# Mutating a minibinder against the siderophore-iron reductase FhuF

The target was FhuF from Pseudomonadales, possibly a single domain of it: MLSRVYTGPLEGIAPVRVPVPTDCETLCASDLLDPQTLTSLLNRFGGSYPGGDRRAVASLWSKWHLSNVLAHGLAANLLLERELPLALEETRIELSPEGYTVGLCLQNEGILLTSGNAQQRFERIIDRHLEPLIRALSDWSGAAPRVFWSNAGNYFEYFAQALQTHPLALAHTNAPALEILETRVLANGKRNPLYKPVRYQPMANGAQRVRQLCCLRYLLPTVQYCENCPLTCLKSNKKPASH

The starting design was a 73-residue minibinder: QRILSLRELYSVIFHHLILPEGVSEKNKKELRKLLKKLRKMSEEEQQKYAEENREELQELYNRMMFGSEEEQQ

Predicted starting complex, target first:
């Protein structure tokens, strides 16, 4: 029962809808592999950021979307030992009027996991959702795939740690996710795009969690002044409109 | 102004309070108060609350989603 996961570190997330509703705007996630559909969605989302760089628009959209996929997917996987139907063709996106991902809509609550190793455990999420979508986002925006993988890795690591504090967590509940993050080379011999997406930088009173790669947010036209990043005109600095 | 759905409001909470994004402590405190209030309500009560406080919640939504860089830090 998926409802059991929406407490603790998942308090405040819009739960997955099962079965798929008929009373709101949804989009089949695999339709985003069609360039015309992806362009329509990302132009709609980018309308909130006039003049925004396509790379930054796609990256920001992916932060809304990938955080949803990974929050729900890892919660079911780690807390309930359930594989959600999260392949692109199995997932519908609940869309806001602005085009960002509000939540996910699925046909069912998935099946019990029977896989034996960490890589197999997450194959449906990583290989059947993240990889093809990231490829489409990279092609559309011109941003390197590693920008989107870094976004995914940021949320994968965050929820791997956060879910260990969940009321349903047992000792070592997050171990399979941590194993993915620490695996440099996958079973197929290729580099793991989710390998060590963040580092914990020592500070006087603890550690600071720092991403390895920038999400390109600085390219959006919401920068008021120079406090964070002294961006050039080439990067399209814009002050927010006064309200 | 369009009608803000309850699920969109939860998206603001998720993105700005729950996720590891650099959002100001002032904004986080405001979202924590909202979440604590919503948790005391049934789903039907949450819908009624959202309808009855539409203007206030829309202002919060706009500030969190489209506010200045200063407000996000």
């Amino acid at each position: 029962m998926l409802s059991r996961v929406y407490t603790g570190p998942l308090e405040g997330i819009a739960p997955v809808r099962v079965p798929v509703p008929t009373d709101c705007e949804t989009l089949c996630a695999s339709d985003l592999l069609d360039p015309q559909t992806l362009t329509s969605l990302l132009n709609r989302f980018g309308g909130s950021y006039p003049g925004g760089d396509r790379r930054a628009v796609a990256s920001l959209w992916s932060k809304w979307h990938l955080s949803n996929v990974l929050a729900h997917g890892l919660a079911a996987n780690l807390l309930l030992e359930r594989e959600l139907p999260l392949a692109l063709e199995e997932t519908r996106i609940e869309l806001s009027p602005e085009g960002y991902t509000v939540g996910l809509c699925l046909q069912n609550e998935g099946i019990l996991l029977t896989s034996g190793n960490a890589q197999q455990r997450f194959e449906r999420i990583i290989d059947r959702h993240l990889e093809p979508l990231i490829r489409a986002l990279s092609d559309w925006s011109g941003a390197a795939p590693r920008v989107f993988w870094s976004n995914a890795g940021n949320y994968f690591e965050y929820f791997a740690q956060a879910l260990q504090t969940h009321p349903l967590a047992l000792a070592h509940t997050n171990a399979p996710a941590l194993e993915i993050l620490e695996t440099r080379v996958l079973a197929n011999g290729k580099r793991n795009p989710l390998y060590k997406p963040v580092r914990y930088q020592p500070m006087a009173n603890g550690a600071q969690r720092v991403r390895q790669l920038c999400c390109l947010r600085y390219l959006l036209p919401t920068v008021q002044y120079c406090e964070n990043c002294p961006l050039t005109c080439l990067k399209s600095n814009k002050k927010p409109a006064s309200h | 102004q369009r009608i803000l759905s309850l699920r969109e409001l939860y998206s603001v909470i998720f993105h700005h309070l729950i996720l590891p994004e650099g959002v100001s402590e002032k904004n986080k405190k405001e979202l924590r108060k909202l979440l604590k209030k919503l948790r005391k309500m049934s789903e039907e009560e949450q819908q009624k609350y959202a309808e009855e406080n539409r203007e206030e919640l829309q202002e919060l939504y706009n500030r969190m989603m489209f506010g200045s860089e200063e407000e996000q830090q």

The binder's first helix lay across a largely nonpolar target surface formed by Ile13, Trp64 and Phe159. The following loop reached target Lys63, Tyr155 and Tyr158, while the binder's N-terminus and third helix met the target loop bearing Pro97, Glu98 and Tyr100.

All structures and binding effects described here were computed, not measured in a laboratory. Each variant was built on, and compared with, the best design so far, called the template.

## Variant 1: P20I and F66W

Binder Pro20, in the loop, rested on target Tyr158, and Phe66, in the third helix, on target Ser48. With these mutations, predicted binding appeared diminished. Trp66 reached additional target residues, Tyr49 and Glu98, but Ile20 turned to target Lys63, and binder Ile18 lost its backbone hydrogen bond to Tyr158. The rigid proline may have been holding the loop in place.

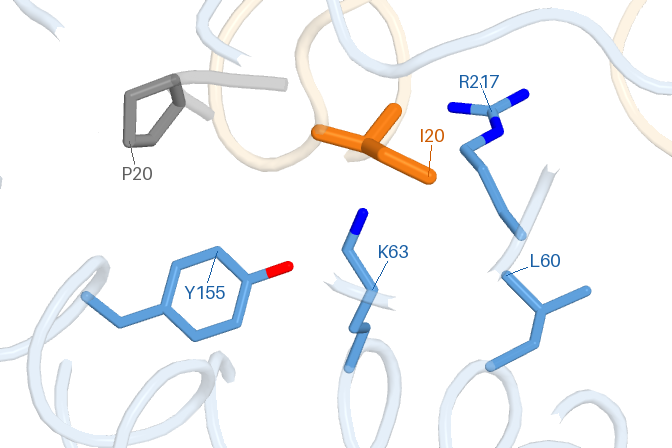
P20I near target Lys63 and Tyr155, with the old binder overlaid on the new pose, the old side chain gray, the new orange and target residues blue. In every panel, a dashed line is a polar contact in that particular model; the discussion ignores those that don't recur across predictions.

## Variant 2: R39K and E69Q

Binder Arg39, in the second helix, formed a salt bridge with target Glu11, while Glu69, in the tail, grazed target Thr222 and Gln224. The pair was predicted to be neutral, and the template was retained. Lysine kept the positive charge and the bridge, and Gln69 remained peripheral.

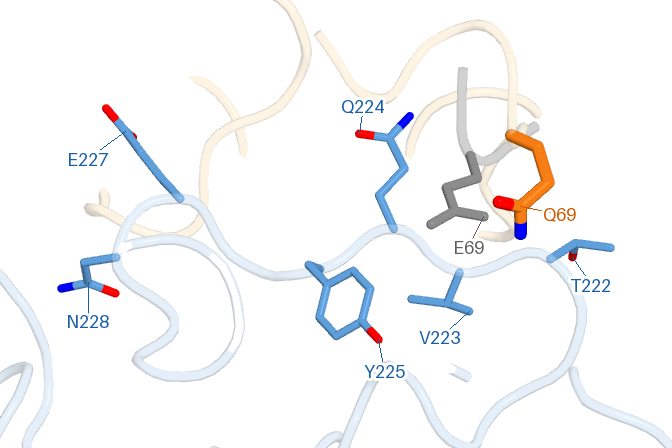
E69Q near target Thr222 and Gln224.

## Variant 3: E8K, E21Q and E70A

Binder Glu8, in the first helix, lay near the like-charged target Glu98. In the loop, Glu21 paired with target Lys63 and hydrogen-bonded to Tyr155, while Glu70 brushed target Gln224. Engineered into the template, the mutations greatly loosened modelled binding. Uncharged Gln21 kept hydrogen bonds but no salt bridge, Ala70 lost touch, and Lys8 settled on target Pro97 as binder Arg2 lost Pro97 and Glu98. Two forfeited salt bridges probably outweighed any relief of repulsion.

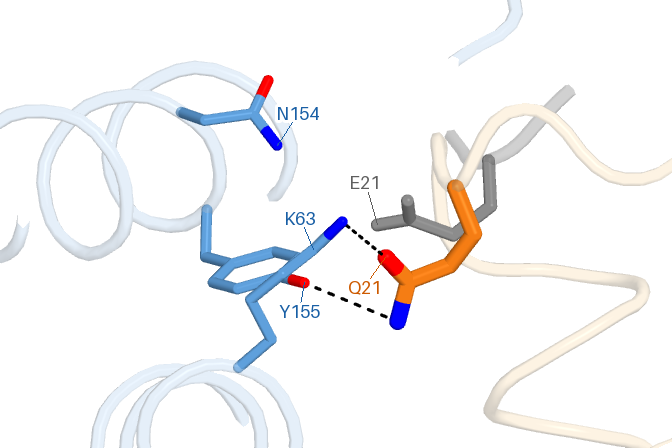
E21Q beside target Lys63 and Tyr155.

## Variant 4: L19F, E21D and Y61W

Binder Leu19 lay against target Ser67, Tyr155 and Phe159, near the Glu21 salt bridge, and Tyr61 in the third helix hydrogen-bonded to target Glu98 and Tyr100. Predicted binding went down sharply. Phe19 added target Tyr158, which binder Pro20 lost. Asp21 bridged target Lys63 and Arg217 but gave up Tyr155, and Trp61 lost the hydrogen bond to Glu98. These exchanges did not clearly explain so large a drop.

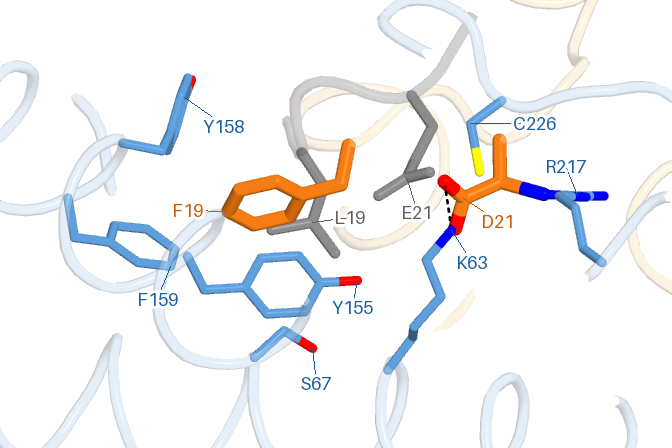
E21D and L19F among target Lys63, Tyr155, Tyr158 and Arg217.

## Variant 5: H15F and F66K

Binder His15, in the first helix, leaned on target Trp64, and Phe66 on target Ser48. When both were replaced, predicted affinity rose, and this variant became the template. Phe15 covered Trp64 and target Lys63, plausibly because a nonpolar ring suits an indole and the hydrocarbon stem of a lysine. Lys66 kept Ser48 and added a backbone hydrogen bond to target Thr222. Either mutation could have supplied the gain.

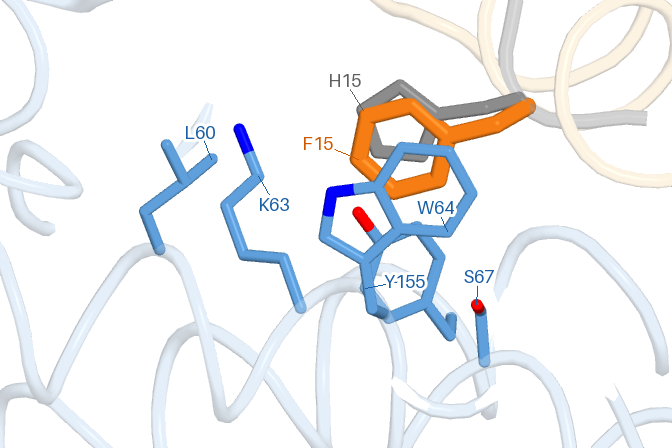
H15F beside target Lys63 and Trp64.

## Variant 6: I18E and L19H

Binder Ile18 ended the first helix with a backbone hydrogen bond to target Tyr158, and Leu19 now touched target Tyr155, Tyr158 and Phe159. In the presence of these mutations, computed binding appeared weaker. Glu18 added a hydrogen bond to Tyr158, and His19 kept all three aromatic neighbours. Burying polar groups among these rings may have cost more than it returned.

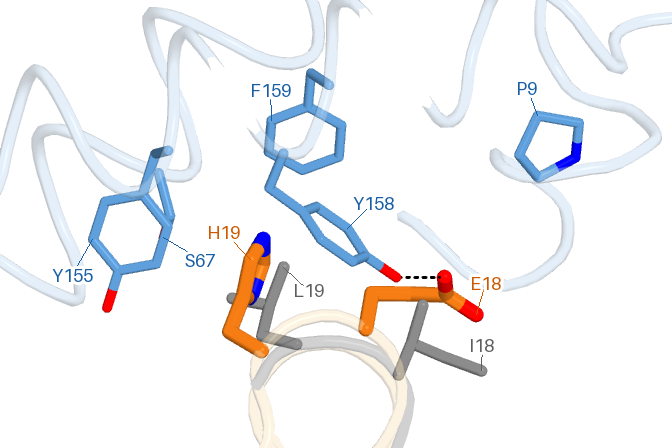
L19H and I18E against target Tyr155, Tyr158 and Phe159.

## Variant 7: F14I and E21F

Binder Phe14, in the first helix, contacted target Leu10, Gly12, Ile13 and Phe159, while Glu21 now bridged target Lys63 and Arg217. The mutations were predicted to be strongly detrimental. The smaller Ile14 no longer reached Leu10 or Phe159, and Phe21 replaced both salt bridges with packing on target Lys63, Trp64 and Tyr155. Both losses probably contributed.

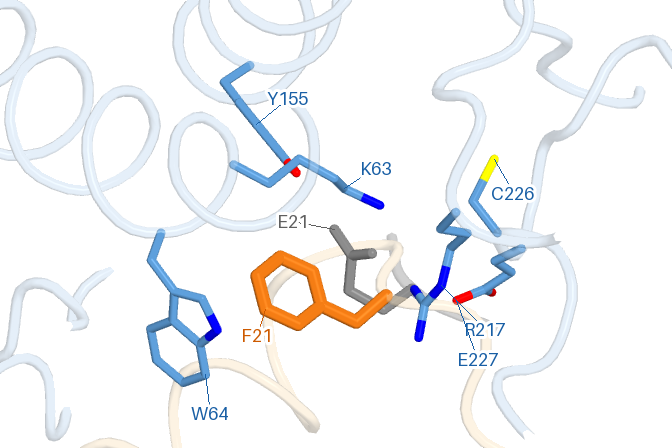
E21F among target Lys63, Trp64, Tyr155 and Arg217.

## Variant 8: L6V, V12L and I18F

In the binder's first helix, Leu6 made no lasting target contact, Val12 skimmed target Trp64 and Tyr100, and Ile18 offered only its backbone bond to target Tyr158. The three mutations tightened modelled binding and were carried into the template. Phe18 kept that bond and spread over target Pro9, Glu11 and Gly12, where glycine leaves room for a ring. Val6 and Leu12 stayed marginal, making Phe18 the likeliest contributor, although it was not tested alone.

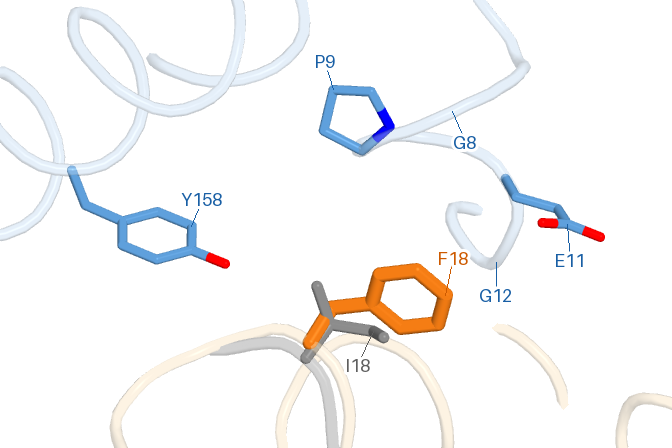
I18F near target Pro9, Glu11, Gly12 and Tyr158.

## Variant 9: R2N, Y61G and S68N

Binder Arg2 lay on target Pro97 and paired with Glu98, Tyr61 engaged target Glu98 and Tyr100, and Ser68 grazed target Thr222. Computed binding went down steeply. Asn2 and Asn68 made only glancing contact, and Gly61 made none that lasted. The binder had apparently lost two grips on one target loop, and glycine may also have destabilized the third helix.

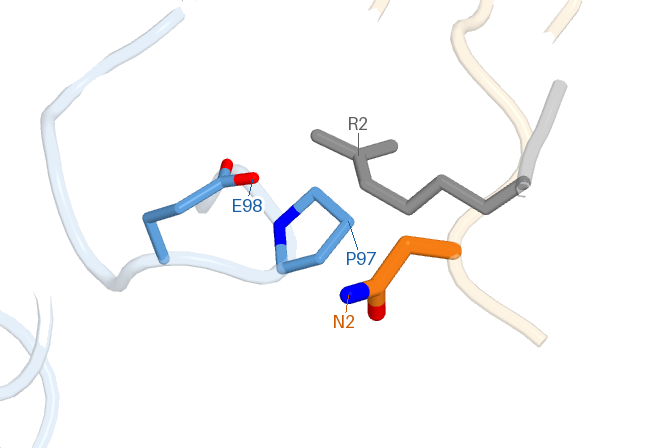
R2N beside target Pro97 and Glu98.

## Variant 10: E8P, Y10T and F15V

Along the binder's first helix, Glu8 sat near target Glu98, Tyr10 covered target Gly12 and Ala14, and Phe15 covered target Lys63 and Trp64. With all three replaced, predicted affinity fell heavily. The binder shifted, Pro8 and Val15 had no stable contacts, Thr10 only skimmed Gly12, and binder Arg2 lost its salt bridge. A helix-disrupting proline and the missing ring at position 15 were both plausible causes.

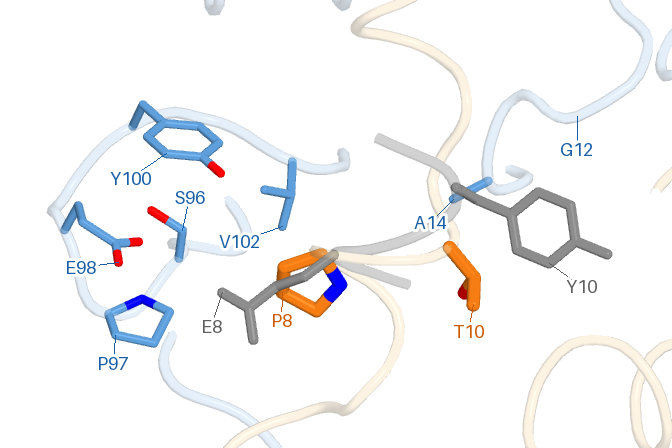
Y10T and E8P near target Gly12, Ala14 and Glu98.

## Variant 11: Y10F, G67N and S68A

Binder Tyr10 rested on target Gly12 and Ala14, while Gly67 and Ser68 brushed target Thr222. Predicted binding appeared unaffected, and the template stood. Phe10 kept only Gly12, the mutated tail residues remained marginal, and binder Lys66 lost its bond to Thr222. Neither that bond nor the tyrosine hydroxyl seemed essential.

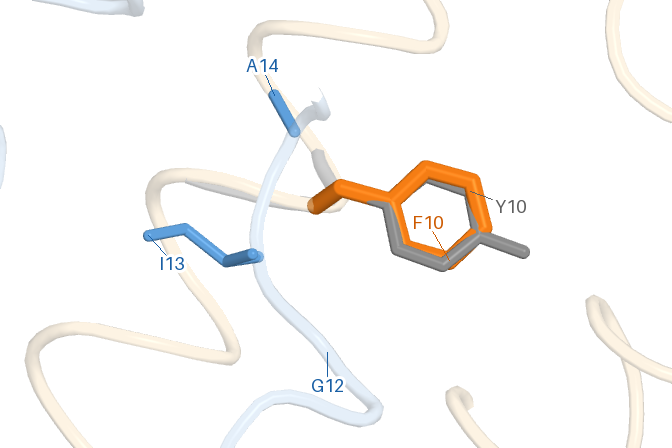
Y10F beside target Gly12 and Ala14.

## Variant 12: E8R, P20L and E21Y

Binder Glu8 neighboured target Glu98, Pro20 touched target Tyr158 and Glu227, and Glu21 bridged target Lys63 and Arg217. Applied to the template, the set was predicted to be detrimental. Arg8 paired with Glu98, but binder Arg2 lost that partner, so one bridge merely replaced another. Leu20 moved to Arg217, and Tyr21 lay on target Cys226 and Glu227 without salt bridges, probably giving a poorer loop fit.

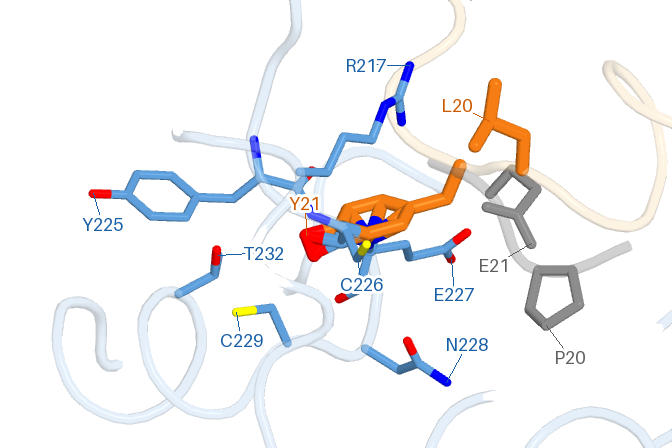
E21Y and P20L near target Arg217, Cys226 and Glu227.

## Variant 13: Y10T and Q46K

Binder Tyr10 covered target Gly12 and Ala14, whereas Gln46, in the third helix, lay outside the interface. The mutations preserved modelled binding and were not adopted. Thr10 retained Ala14, and Lys46 stayed clear of the target, suggesting that Y10T alone had not caused the drop in variant 10. Binder Phe18 also lost its packing, which cautioned against crediting those contacts with the whole gain in variant 8.

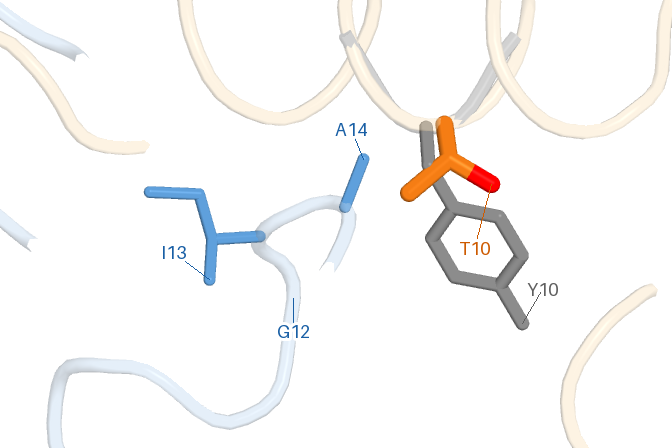
Y10T beside target Gly12 and Ala14.

## Variant 14: F14T and F18Y

Binder Phe14 spanned target Leu10, Gly12, Ile13 and Phe159, and Phe18 lay on target Pro9, Glu11 and Gly12. Predicted binding went down. Tyr18 hydrogen-bonded to the Glu11 backbone but left Pro9 and Gly12. Thr14, like Ile14 earlier, fell short of Leu10 and Phe159, suggesting that this position needed a large side chain.

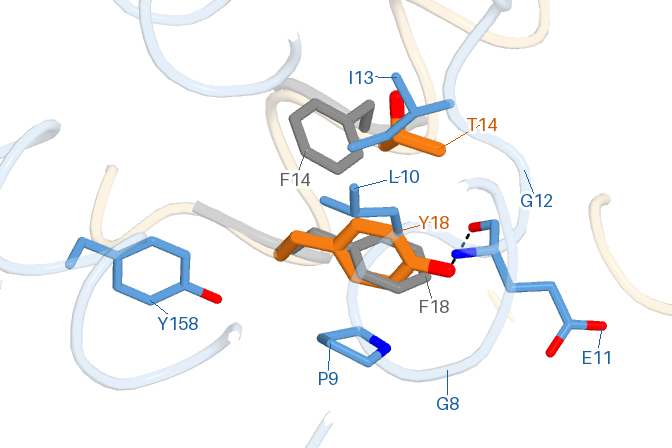
F18Y and F14T near target Leu10, Glu11, Gly12 and Ile13.

## Variant 15: R2I, E21D and G22P

Binder Arg2 paired with target Glu98, Glu21 paired with target Lys63 and Arg217, and Gly22 lightly touched Arg217 and target residues 224 to 227. With these replaced, predicted affinity fell markedly. Ile2 touched target Pro97 and Glu98 without a salt bridge, the shorter Asp21 lost Arg217, and Pro22 met target Cys226 and Glu227. Nonpolar contact apparently could not replace the lost charge pairs.

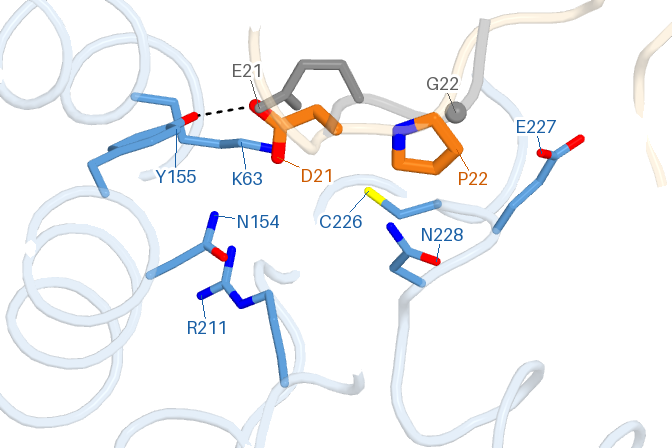
E21D and G22P near target Lys63, Tyr155, Cys226 and Glu227.

## Variant 16: R2Q, E8F and Y10F

Binder Arg2 held target Pro97 and Glu98, Glu8 lay close to Glu98, and Tyr10 covered target Gly12 and Ala14. Under these mutations, computed binding appeared greatly diminished. Phe8 nestled against target Ser96, Pro97, Tyr100 and Val102, but Gln2 and Phe10 made only slight contact. Because Y10F had been tolerated in variant 11, the lost Arg2 salt bridge or the new ring at position 8 was the likelier cause.

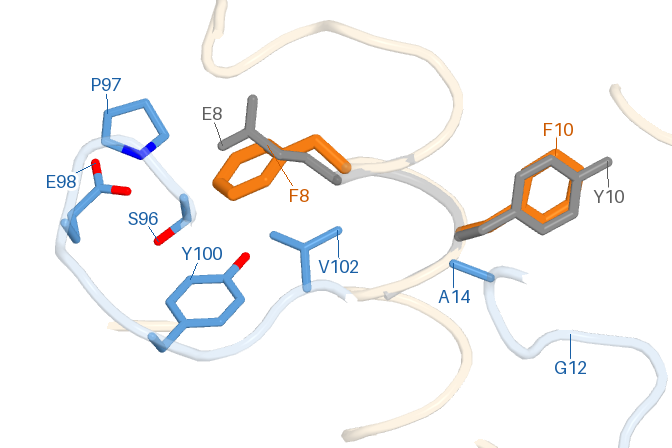
E8F and Y10F near target Gly12, Pro97, Tyr100 and Val102.

## The final design

Variant 8, carrying L6V, V12L, H15F, I18F and F66K, was the best overall, with a confidently modelled interface and far better predicted binding than the starting design.

Its sequence was: QRILSVRELYSLIFFHLFLPEGVSEKNKKELRKLLKKLRKMSEEEQQKYAEENREELQELYNRMMKGSEEEQQ

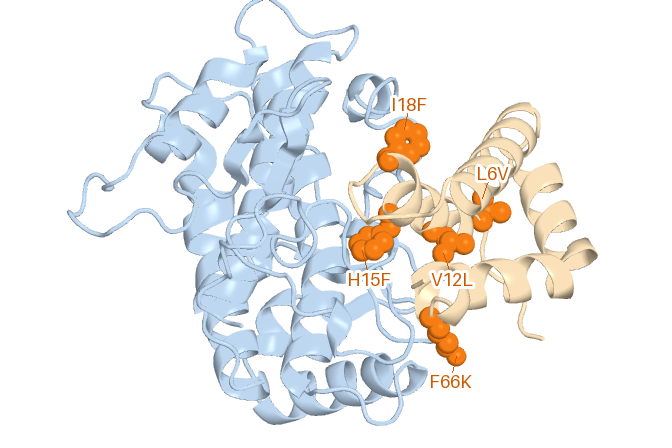
The final complex, with the target pale blue, the binder pale orange and side chains that differ from the start as orange spheres.

## What the target wants from a binder

The predictions favored a nonpolar centre on the binder: Phe14 reaching target Leu10 and Phe159, Phe15 on target Lys63 and Trp64, Phe18 beside target Gly12, and Leu19 and Pro20 against target Tyr158.

Around that centre they favored complementary charges, with binder Arg2 facing target Glu98 and Glu21 between target Lys63 and Arg217. Binder Tyr61 added a hydrogen bond to Glu98. Binder Arg7, never mutated, paired with target Glu94, and either arginine or lysine at position 39 served target Glu11. Position 10 and the tail at 67 to 69 tolerated the changes tried.

Since mutations always came in groups, the cautions remain inferences. The predictions argued against shrinking Phe14 or Phe15, placing polar groups at both 18 and 19, and replacing Arg2, Pro20, Glu21 or Tyr61. Even binder Glu8, despite its like-charged neighbour, was best left alone: every variant that changed it also lost the Arg2 salt bridge and was predicted to bind more weakly.